Researcher: The target is a GbsR/MarR family transcriptional regulator from Microbacteriaceae: MSTPSEDAHKATRAAFVEKVGLQVESTGWMPRMSGRMLGLLLVAEHPVTQAEIREELLASVGAISSASRELIAKRLARRVSVPGSRHTAMELHPDAWRSLEEDGIRGVQDYSALARGGLEDFPPDSTAARNLQRMRDYFAVVEERMQHVLRWLDETAPRA

The starting design is an 82-residue minibinder: ELPITQKDYEYMADKAEEIAEIFDDLLENGEVDEDELADALFIADFFEEYEEELYEFAEEEGDGSSELFESLAAALEAYRAR

A model of the two together, with the target as the first chain:
């Protein structure tokens, strides 16, 4: 029989899973099921098997298969072996946040390059040139901040 | 306990022969794409967990999927024995 504290933690985990699913879907990042699975991996106390994921998310095998492939491809999750078992399990990728930040930096650099290229095409005293200079400067500041996040992730990484 | 749905059954029936071939290819040729094998093992874990329910479903449907599941079970058993 669970204690009131254990019931509260279980309810909190379930609510969090749903919130992550909705947030991920609402931003267009991934389908809701992928977001729900990410939420589950964030709060799980151990790597989770396919059967555990299916039971926790109440999802079809096909939906779980698709969501797991997406999370692995994005390096947000990885498959691991369970000691003493033939089953594979899933866990949050140890580099998940670094991988996410690196992808974001590449996107920001692409916007900076787009602005720099555009500046070659318009008169320097034009409205276009002023807008593109502002765009370039904005994304340069964003990139600088994101590079700081990468350094922070490296400096705060758990020791081996 | 979460029962096997018609949708889950259909997915497993569609995948059974493909996954069995991956295991047979690995045993015979010693090589298969690492990502392909990992995907096959992930699905095979579901098959092993729900094997009884999948056979019961196949019996009720009468569509020949029991033979596909038997082939997958044999291929997986051979793979596990290596």
């Amino acid at each position: 029989m669970s204690t009131p504290s254990e019931d509260a933690h279980k309810a909190t985990r379930a609510a969090f899973v749903e919130k992550v699913g909705l947030q991920v879907e609402s931003t267009g990042w991934m389908p809701r099921m992928s977001g729900r699975m990410l939420g589950l991996l964030l709060v799980a106390e151990h790597p989770v098997t396919q059967a555990e994921i299916r039971e926790e998310l109440l999802a079809s095998v096909g939906a779980i298969s698709s969501a797991s492939r997406e999370l692995i491809a994005k390096r947000l999750a990885r498959r691991v072996s369970v000691p003493g078992s033939r089953h594979t399990a899933m866990e949050l990728h140890p580099d998940a946040w670094r991988s996410l930040e690196e992808d974001g930096i590449r996107g920001v650099q692409d916007y900076s390059a787009l602005a720099r290229g555009g500046l070659e095409d318009f008169p320097p005293d034009s409205t276009a040139a002023r807008n593109l200079q502002r765009m370039r400067d904005y994304f340069a500041v964003v990139e600088e901040r994101m590079q700081h996040v990468l350094r922070w992730l490296d400096e705060t990484a758990p020791r081996a | 306990e979460l029962p096997i749905t018609q949708k889950d059954y259909e997915y497993m029936a569609d995948k059974a022969e493909e996954i069995a071939e991956i295991f047979d290819d690995l045993l015979e040729n010693g090589e298969v794409d690492e990502d392909e094998l990992a995907d096959a093992l992930f699905i095979a874990d579901f098959f092993e967990e729900y094997e009884e329910e999948l056979y019961e479903f196949a019996e009720e449907e009468g569509d020949g999927s029991s033979e596909l599941f038997e082939s997958l079970a044999a291929a997986l058993e051979a793979y596990r024995a290596r």

Where do they meet?

Modeller: The binder's N-terminal loop and first helix lie against target Arg54 and the stretch from Leu58 to Ser65. Its second helix runs from target Gln50 across to Arg79, His87, Thr88 and Met90, and its third reaches Arg86. All structures and changes in binding here are computed, not measured. Each variant is compared with the template, the best design so far.

Researcher: What does Y50N do? Binder Tyr50, in the second helix, rests against target Arg54.

Modeller: The predicted effect is positive, and this becomes the template. Asn50 only grazes Arg54, and binder Glu49 leaves target Ala51. Lost contacts don't explain a gain, though a small polar residue may suit this spot better than a ring.

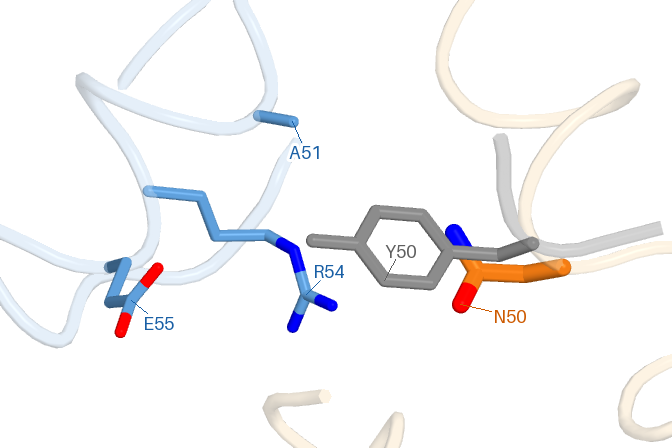
Y50N near target Ala51, Arg54 and Glu55, with the old side chain gray, the new one orange and target residues blue. In every panel, a dashed line is a polar contact in that particular model; the description keeps to bonds found in a majority of the models.

Researcher: What about E1H/K7E/A38L? Binder Glu1 has no lasting contact, Lys7 brushes target Ser60, and Ala38 hardly reaches target Arg79.

Modeller: Together they have a positive predicted effect and are carried forward. His1 stays free, but Glu7 hydrogen-bonds to Ser60, Leu38 packs against Arg79, and binder Phe42 gains target Ile53. Either the carboxylate or the longer nonpolar side chain could be responsible.

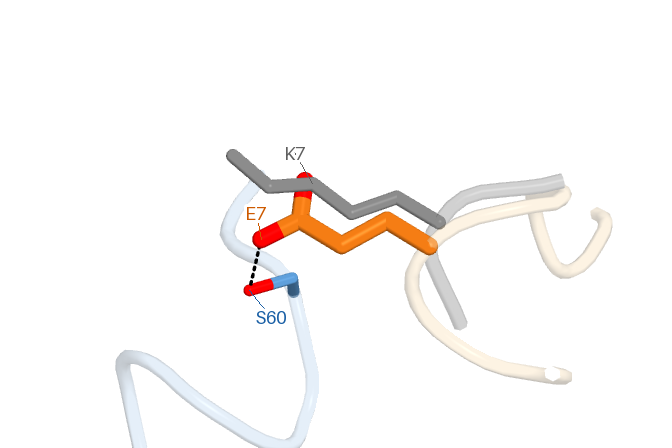
K7E beside target Ser60.

Researcher: Take F42H/F46I/E48D, all in the second helix. Phe42 sits among target Gln50, Ile53, Ile64, Arg79 and Met90. Phe46 covers Gln50, Arg54 and Val61, while Glu48 skims Arg86.

Modeller: The predicted effect is strongly negative. His42 touches Ser68 and hydrogen-bonds to Arg79, but abandons the isoleucines and methionine. Ile46 loses Arg54, Asp48 meets His87, and the first helix lets go of Ser60. Lost hydrophobic packing is a plausible cause.

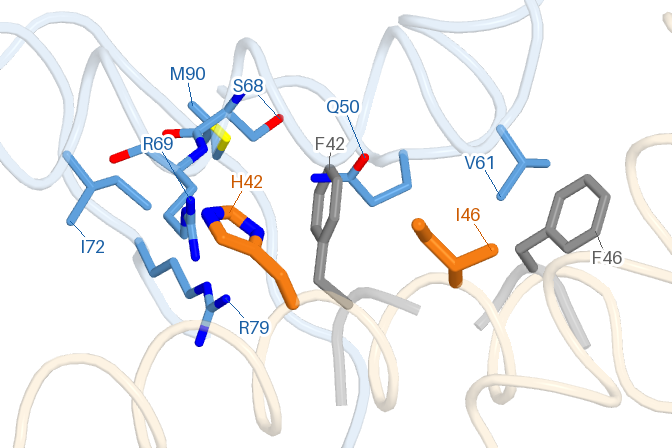
F42H and F46I with target Gln50, Val61, Ser68, Arg79 and Met90.

Researcher: And E7Q/L38Y? Glu7 has its hydrogen bond to target Ser60, and Leu38 leans on Arg79.

Modeller: That is neutral in the predictions, so the template stays. Gln7 touches Ser60 without the bond, while Tyr38 keeps Arg79 and adds Thr88. The changes may offset each other, or neither may matter much.

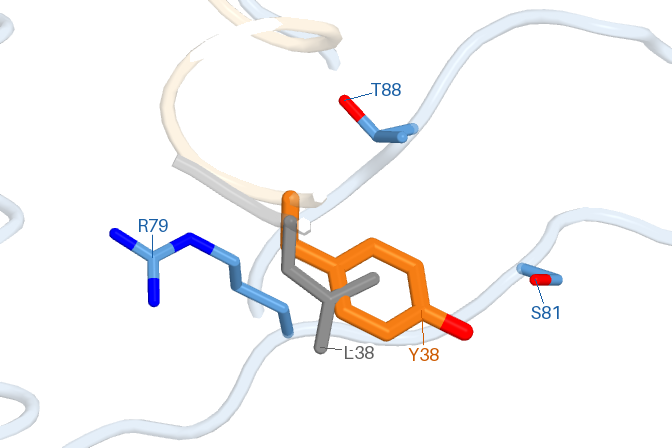
L38Y with target Arg79, Ser81 and Thr88.

Researcher: In D45E/F46N, binder Asp45 starts against target His87, hydrogen-bonded to both the side chain and backbone of Thr88. Phe46 lies over Gln50, Arg54 and Val61.

Modeller: This pair has a large negative predicted effect. Glu45 keeps His87 and the backbone bond but loses the side-chain one. Asn46 no longer reaches Arg54, and binder Phe42 slips off Ile53. The longer acid may fit poorly, and a small amide probably can't replace the ring's nonpolar surface.

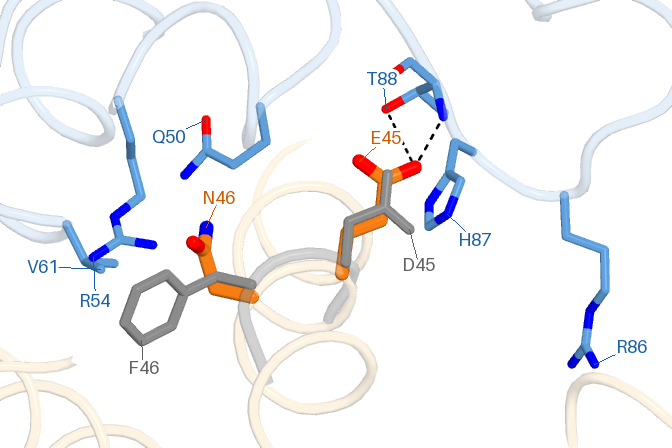
D45E and F46N with target Gln50, Arg54, Val61, His87 and Thr88.

Researcher: How about I4L alone? Ile4, in the binder's opening loop, makes only glancing contact with target Arg54.

Modeller: Its predicted effect is negative. Leu4 has no consistent target contact, but so small a loss explains little. Isoleucine's branching close to the backbone may help shape the loop.

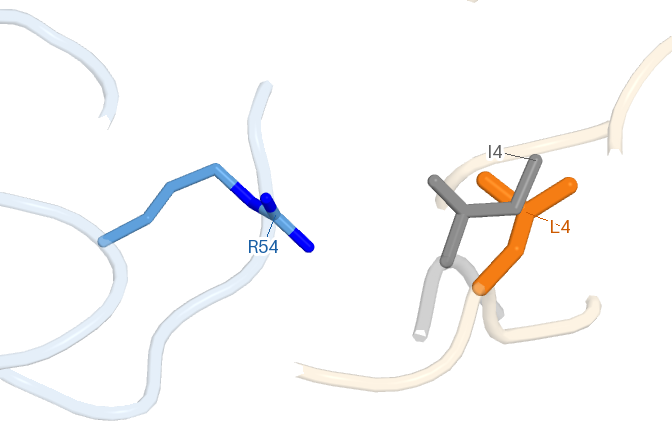
I4L near target Arg54.

Researcher: Consider Y11N/R80D. Tyr11, in the first helix, lies on target Val61 and Gly62 and hydrogen-bonds to Ser65. Binder Arg80, in the third, touches the like-charged target Arg86.

Modeller: The predicted effect comes out negative, even though Asp80 forms a salt bridge with Arg86. Asn11 keeps Val61 and Gly62, but bonds to Ser60 and the Gly62 backbone in place of Ser65. Binder Asp8 also loses its packing against Val61. Tyrosine's breadth and reach may be worth more than the new polar contacts.

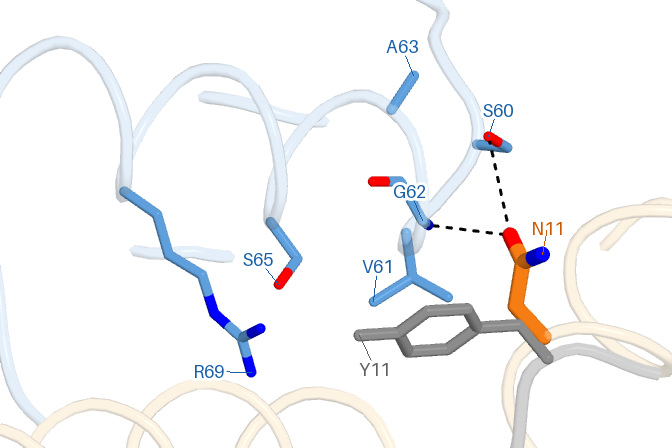
Y11N with target Ser60, Val61, Gly62 and Ser65.

Researcher: What happens with F46W, where the phenylalanine contacts target Gln50, Arg54 and Val61?

Modeller: A negative effect is predicted. Trp46 touches the same residues, and binder Asn50 even gains a hydrogen bond to Arg54, so the contacts don't account for it. The larger ring may fit the space less comfortably.

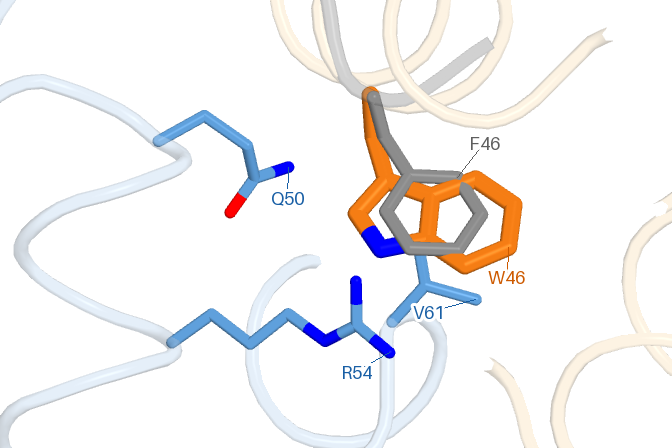
F46W against target Gln50, Arg54 and Val61.

Researcher: Next is D8A/Y11W/F42L. Binder Asp8 forms a salt bridge with target Arg54, touches Ser60 and hydrogen-bonds to the Val61 backbone. Tyr11 spans Val61, Gly62 and Ser65, and Phe42 occupies the patch around Ile53, Ile64 and Met90.

Modeller: The predicted effect is severely negative, and no reliable binding arrangement emerges, so new contacts can't be described. Alanine can make neither of aspartate's polar interactions, but with both aromatics changed too, the cause can't be singled out.

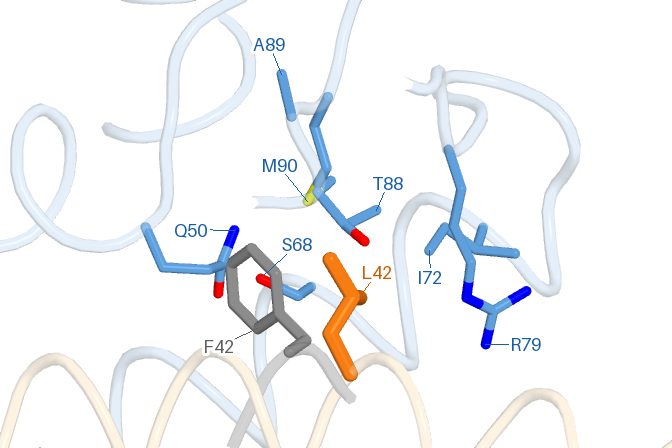
F42L with target Gln50, Ser68, Arg79, Thr88 and Met90.

Researcher: And R80I by itself, replacing the arginine that sits against target Arg86?

Modeller: The predicted effect is negligible, and the template keeps Arg80. Ile80 still touches Arg86, without the like charge. That suggests the repulsion costs little, perhaps because water screens it.

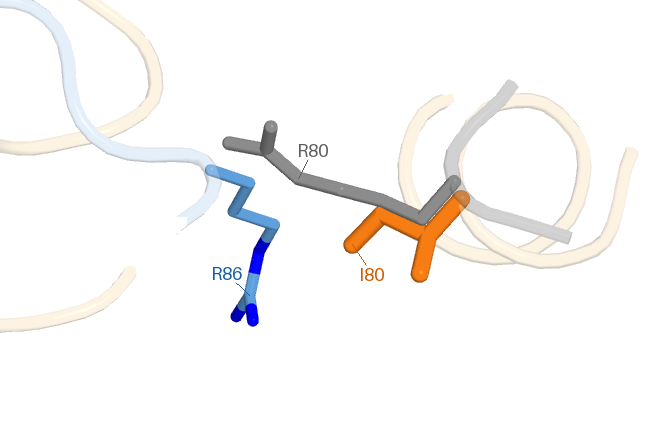
R80I beside target Arg86.

Researcher: What of I4L/E7R? Ile4 grazes target Arg54, and Glu7 is hydrogen-bonded to Ser60.

Modeller: Here the predicted effect is negative. Leu4 grazes Arg54 too, and Arg7 rests on Ser60 without bonding. Since I4L is unfavorable alone, the arginine need not be to blame.

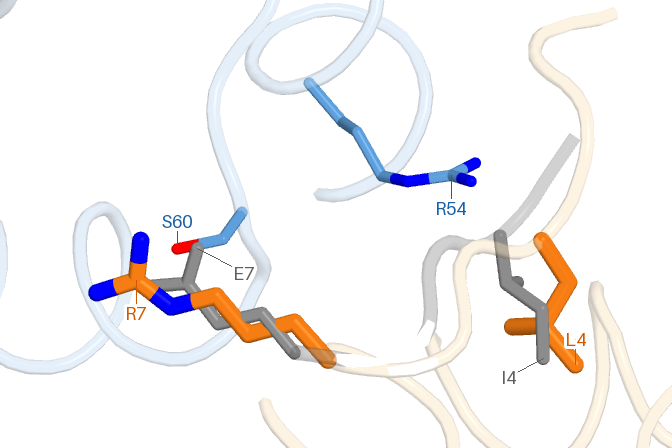
E7R and I4L with target Arg54 and Ser60.

Researcher: Then E7R/D39F/F42W. Besides Glu7's bond to target Ser60, the template has Asp39 salt-bridged to Arg69 and Arg79, and Phe42 in its patch beside Arg79.

Modeller: The prediction is for a strongly negative effect. Arg7 lacks the Ser60 bond, and Phe39 touches Arg69 but can't form salt bridges. Trp42 keeps the hydrophobic patch, leaves Arg79 and spreads to Ser65 and Ser68, while binder Tyr11 loses its Ser65 bond. Binder Asp35 picks up Arg69, but lost charge pairing and possible crowding seem to outweigh that.

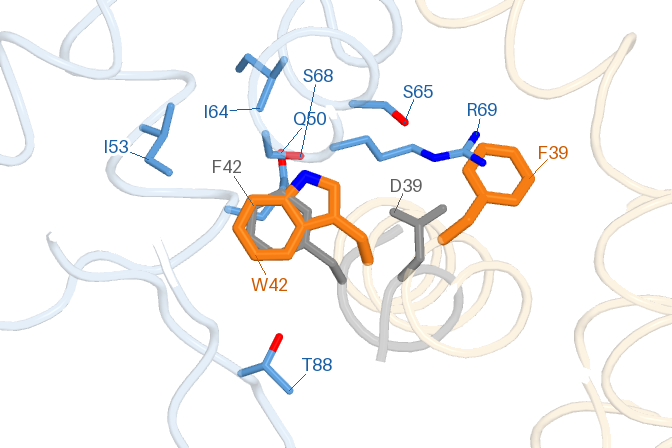
F42W and D39F with target Ile53, Ile64, Ser65, Ser68 and Arg69.

Researcher: How does L2Q/E7Q/N50F fare? Leu2 lies on target Arg54 and Leu58, with a backbone hydrogen bond to Arg54. Glu7 bonds to Ser60, and Asn50 hardly touches Arg54.

Modeller: Its predicted effect is on the negative side. Gln2 loses the bond and most of the packing, Gln7 touches Ser60 unbonded, and Phe50 settles on Arg54. The loop may be loosened, although a ring at 50 also echoes the less favorable tyrosine.

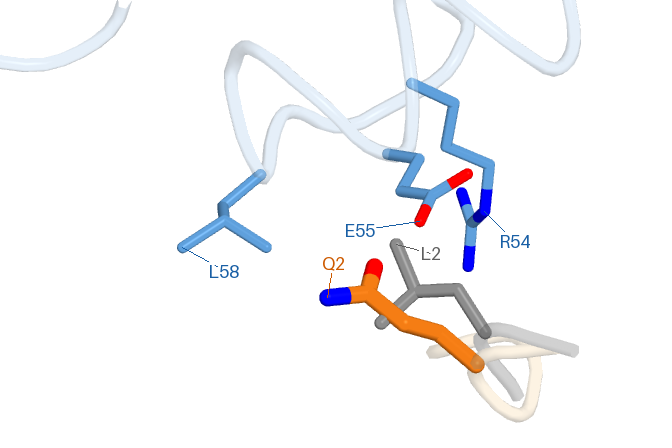
L2Q with target Arg54, Glu55 and Leu58.

Researcher: And L2F/F42K? Leu2 holds target Arg54 and Leu58, and Phe42 nestles against Ile53, Ile64 and Met90.

Modeller: The predicted effect is heavily negative, and the binder's placement becomes too uncertain to read contacts from. Putting a charged lysine in a hydrophobic patch would be costly, which makes it the likelier cause, but Phe2 may contribute.

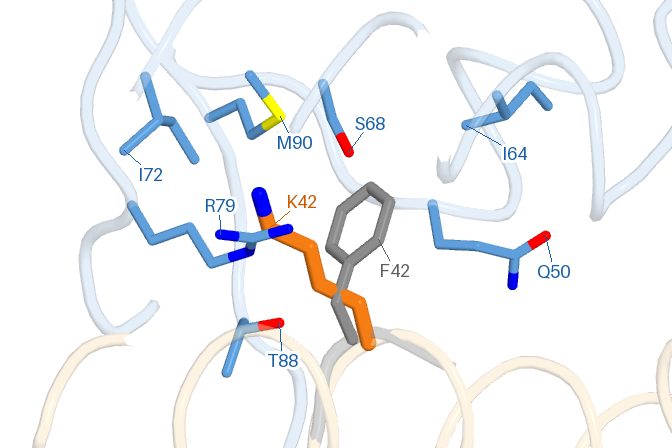
F42K, with the variant laid onto the earlier design's pose, among target Gln50, Ile64, Arg79 and Met90.

Researcher: What about D39E/E49D? Asp39 pairs with target Arg69 and Arg79, and Glu49 just brushes Gln50.

Modeller: The swap has a positive predicted effect and becomes the template. Glu39 packs against both arginines, with a salt bridge only to Arg69. Asp49 lightly touches Ala51 and His87, and binder Phe42 gains Thr88 and a backbone hydrogen bond to Gln50. Charge is unchanged, so the altered lengths may seat the helix better.

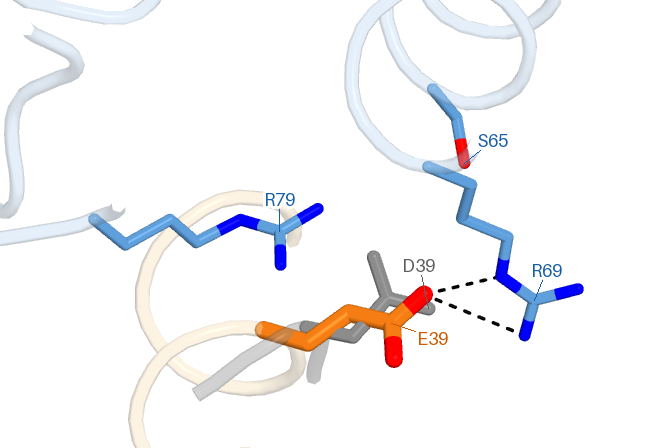
D39E with target Ser65, Arg69 and Arg79.

Researcher: Take L2A/I43V/E48Q. Leu2 covers target Arg54 and Leu58, Ile43 skims Gln50 and Ser65, and Glu48 now has a salt bridge to Arg86.

Modeller: Negative is the predicted effect for that set. Ala2 keeps the backbone bond to Arg54 but no packing, Val43 only brushes Ser65, and Gln48 touches Arg86 without charge pairing. Several modest losses may add up.

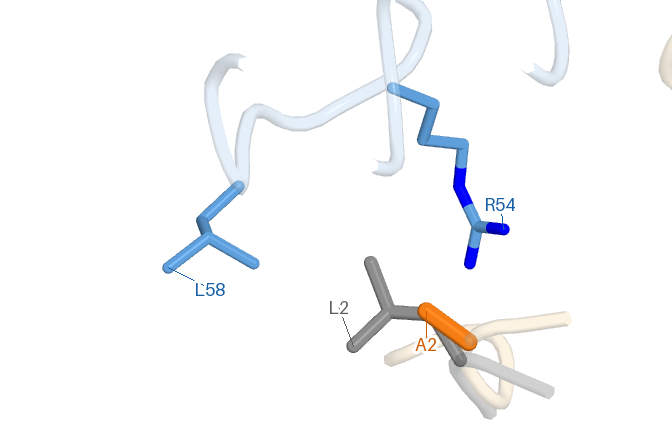
L2A with target Arg54 and Leu58.

Researcher: And D35E/L38V, in the second helix? Asp35 has no persistent target contact, and Leu38 rests on target Arg79.

Modeller: The predicted effect is positive, and both join the template. Glu35 reaches Arg69, Ile72 and Ala73, while Val38 touches Ile72 and Arg79. Binder Glu34 gains Ile72 and a salt bridge to Arg79, and Glu39 bonds to Ser65. Glu39 and Phe42 leave Arg79, and Phe42 loses its Gln50 bond. A longer acid beside a smaller hydrophobic residue may let this end of the helix settle onto Ile72.

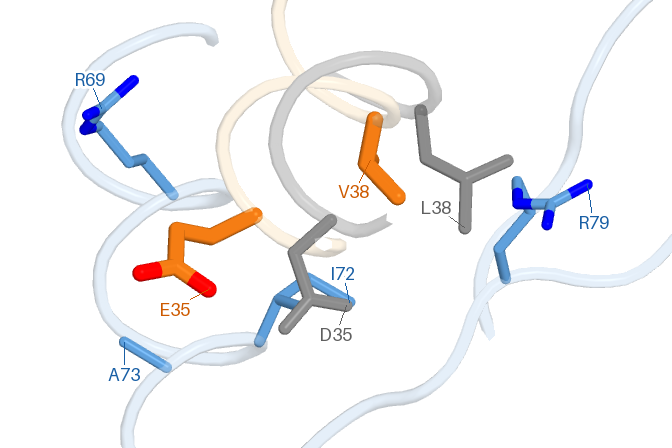
L38V and D35E, with the old binder laid onto the new pose, beside target Arg69, Ile72, Ala73 and Arg79.

Researcher: What does L2V do? In this template Leu2 lies against target Arg54 and hydrogen-bonds to it through the backbone.

Modeller: The predicted effect is essentially nil, so Leu2 stays. Val2 trades those contacts for packing against Glu55, suggesting that the loop has more than one workable position.

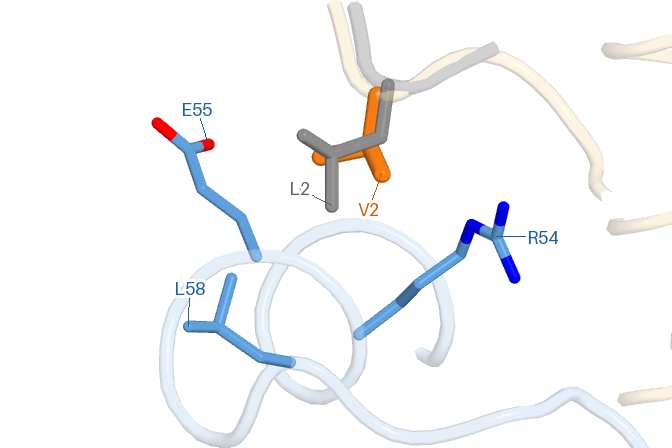
L2V with target Arg54, Glu55 and Leu58.

Researcher: Which design is best overall?

Modeller: The one carrying E1H/K7E/D35E/L38V/D39E/E49D/Y50N. Its predicted binding is far better than the starting design's, and its interface is modelled with confidence.

Its sequence is: HLPITQEDYEYMADKAEEIAEIFDDLLENGEVDEEELVEALFIADFFEDNEEELYEFAEEEGDGSSELFESLAAALEAYRAR

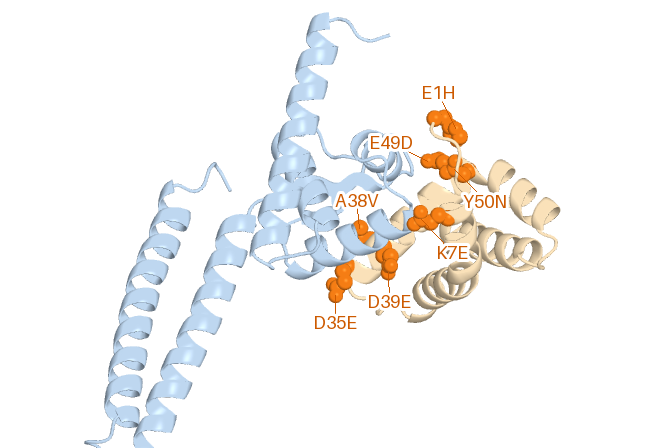
The final complex, with the target pale blue, the binder pale orange and side chains that differ from the start as orange spheres.

Researcher: So what does this target want from a binder?

Modeller: The predictions favor a phenylalanine core surrounded by acids. Binder Phe42 covers target Ile53, Ile64 and Met90, and Phe46 covers Gln50, Arg54 and Val61. Every variant replacing either fares worse, though only F46W isolates the change.

Around that core, they favor binder Asp8 against target Arg54, Tyr11 spanning Val61 to Ser65, and Asp45 at His87 and Thr88, all judged from combined substitutions. Glutamates at binder 34, 35 and 39 suit target Arg69 and Arg79, with a compact Val38 against Ile72. Glu7 suits Ser60, although its bond seems dispensable. Binder 50 does better as asparagine than as tyrosine, while 2 tolerates valine and 80 isoleucine.

The predictions argue against resizing the phenylalanines or making them polar, stripping the acids from binder 8 or 39, and replacing Ile4 with leucine. An extra hydrogen bond or salt bridge does not by itself improve predicted binding here.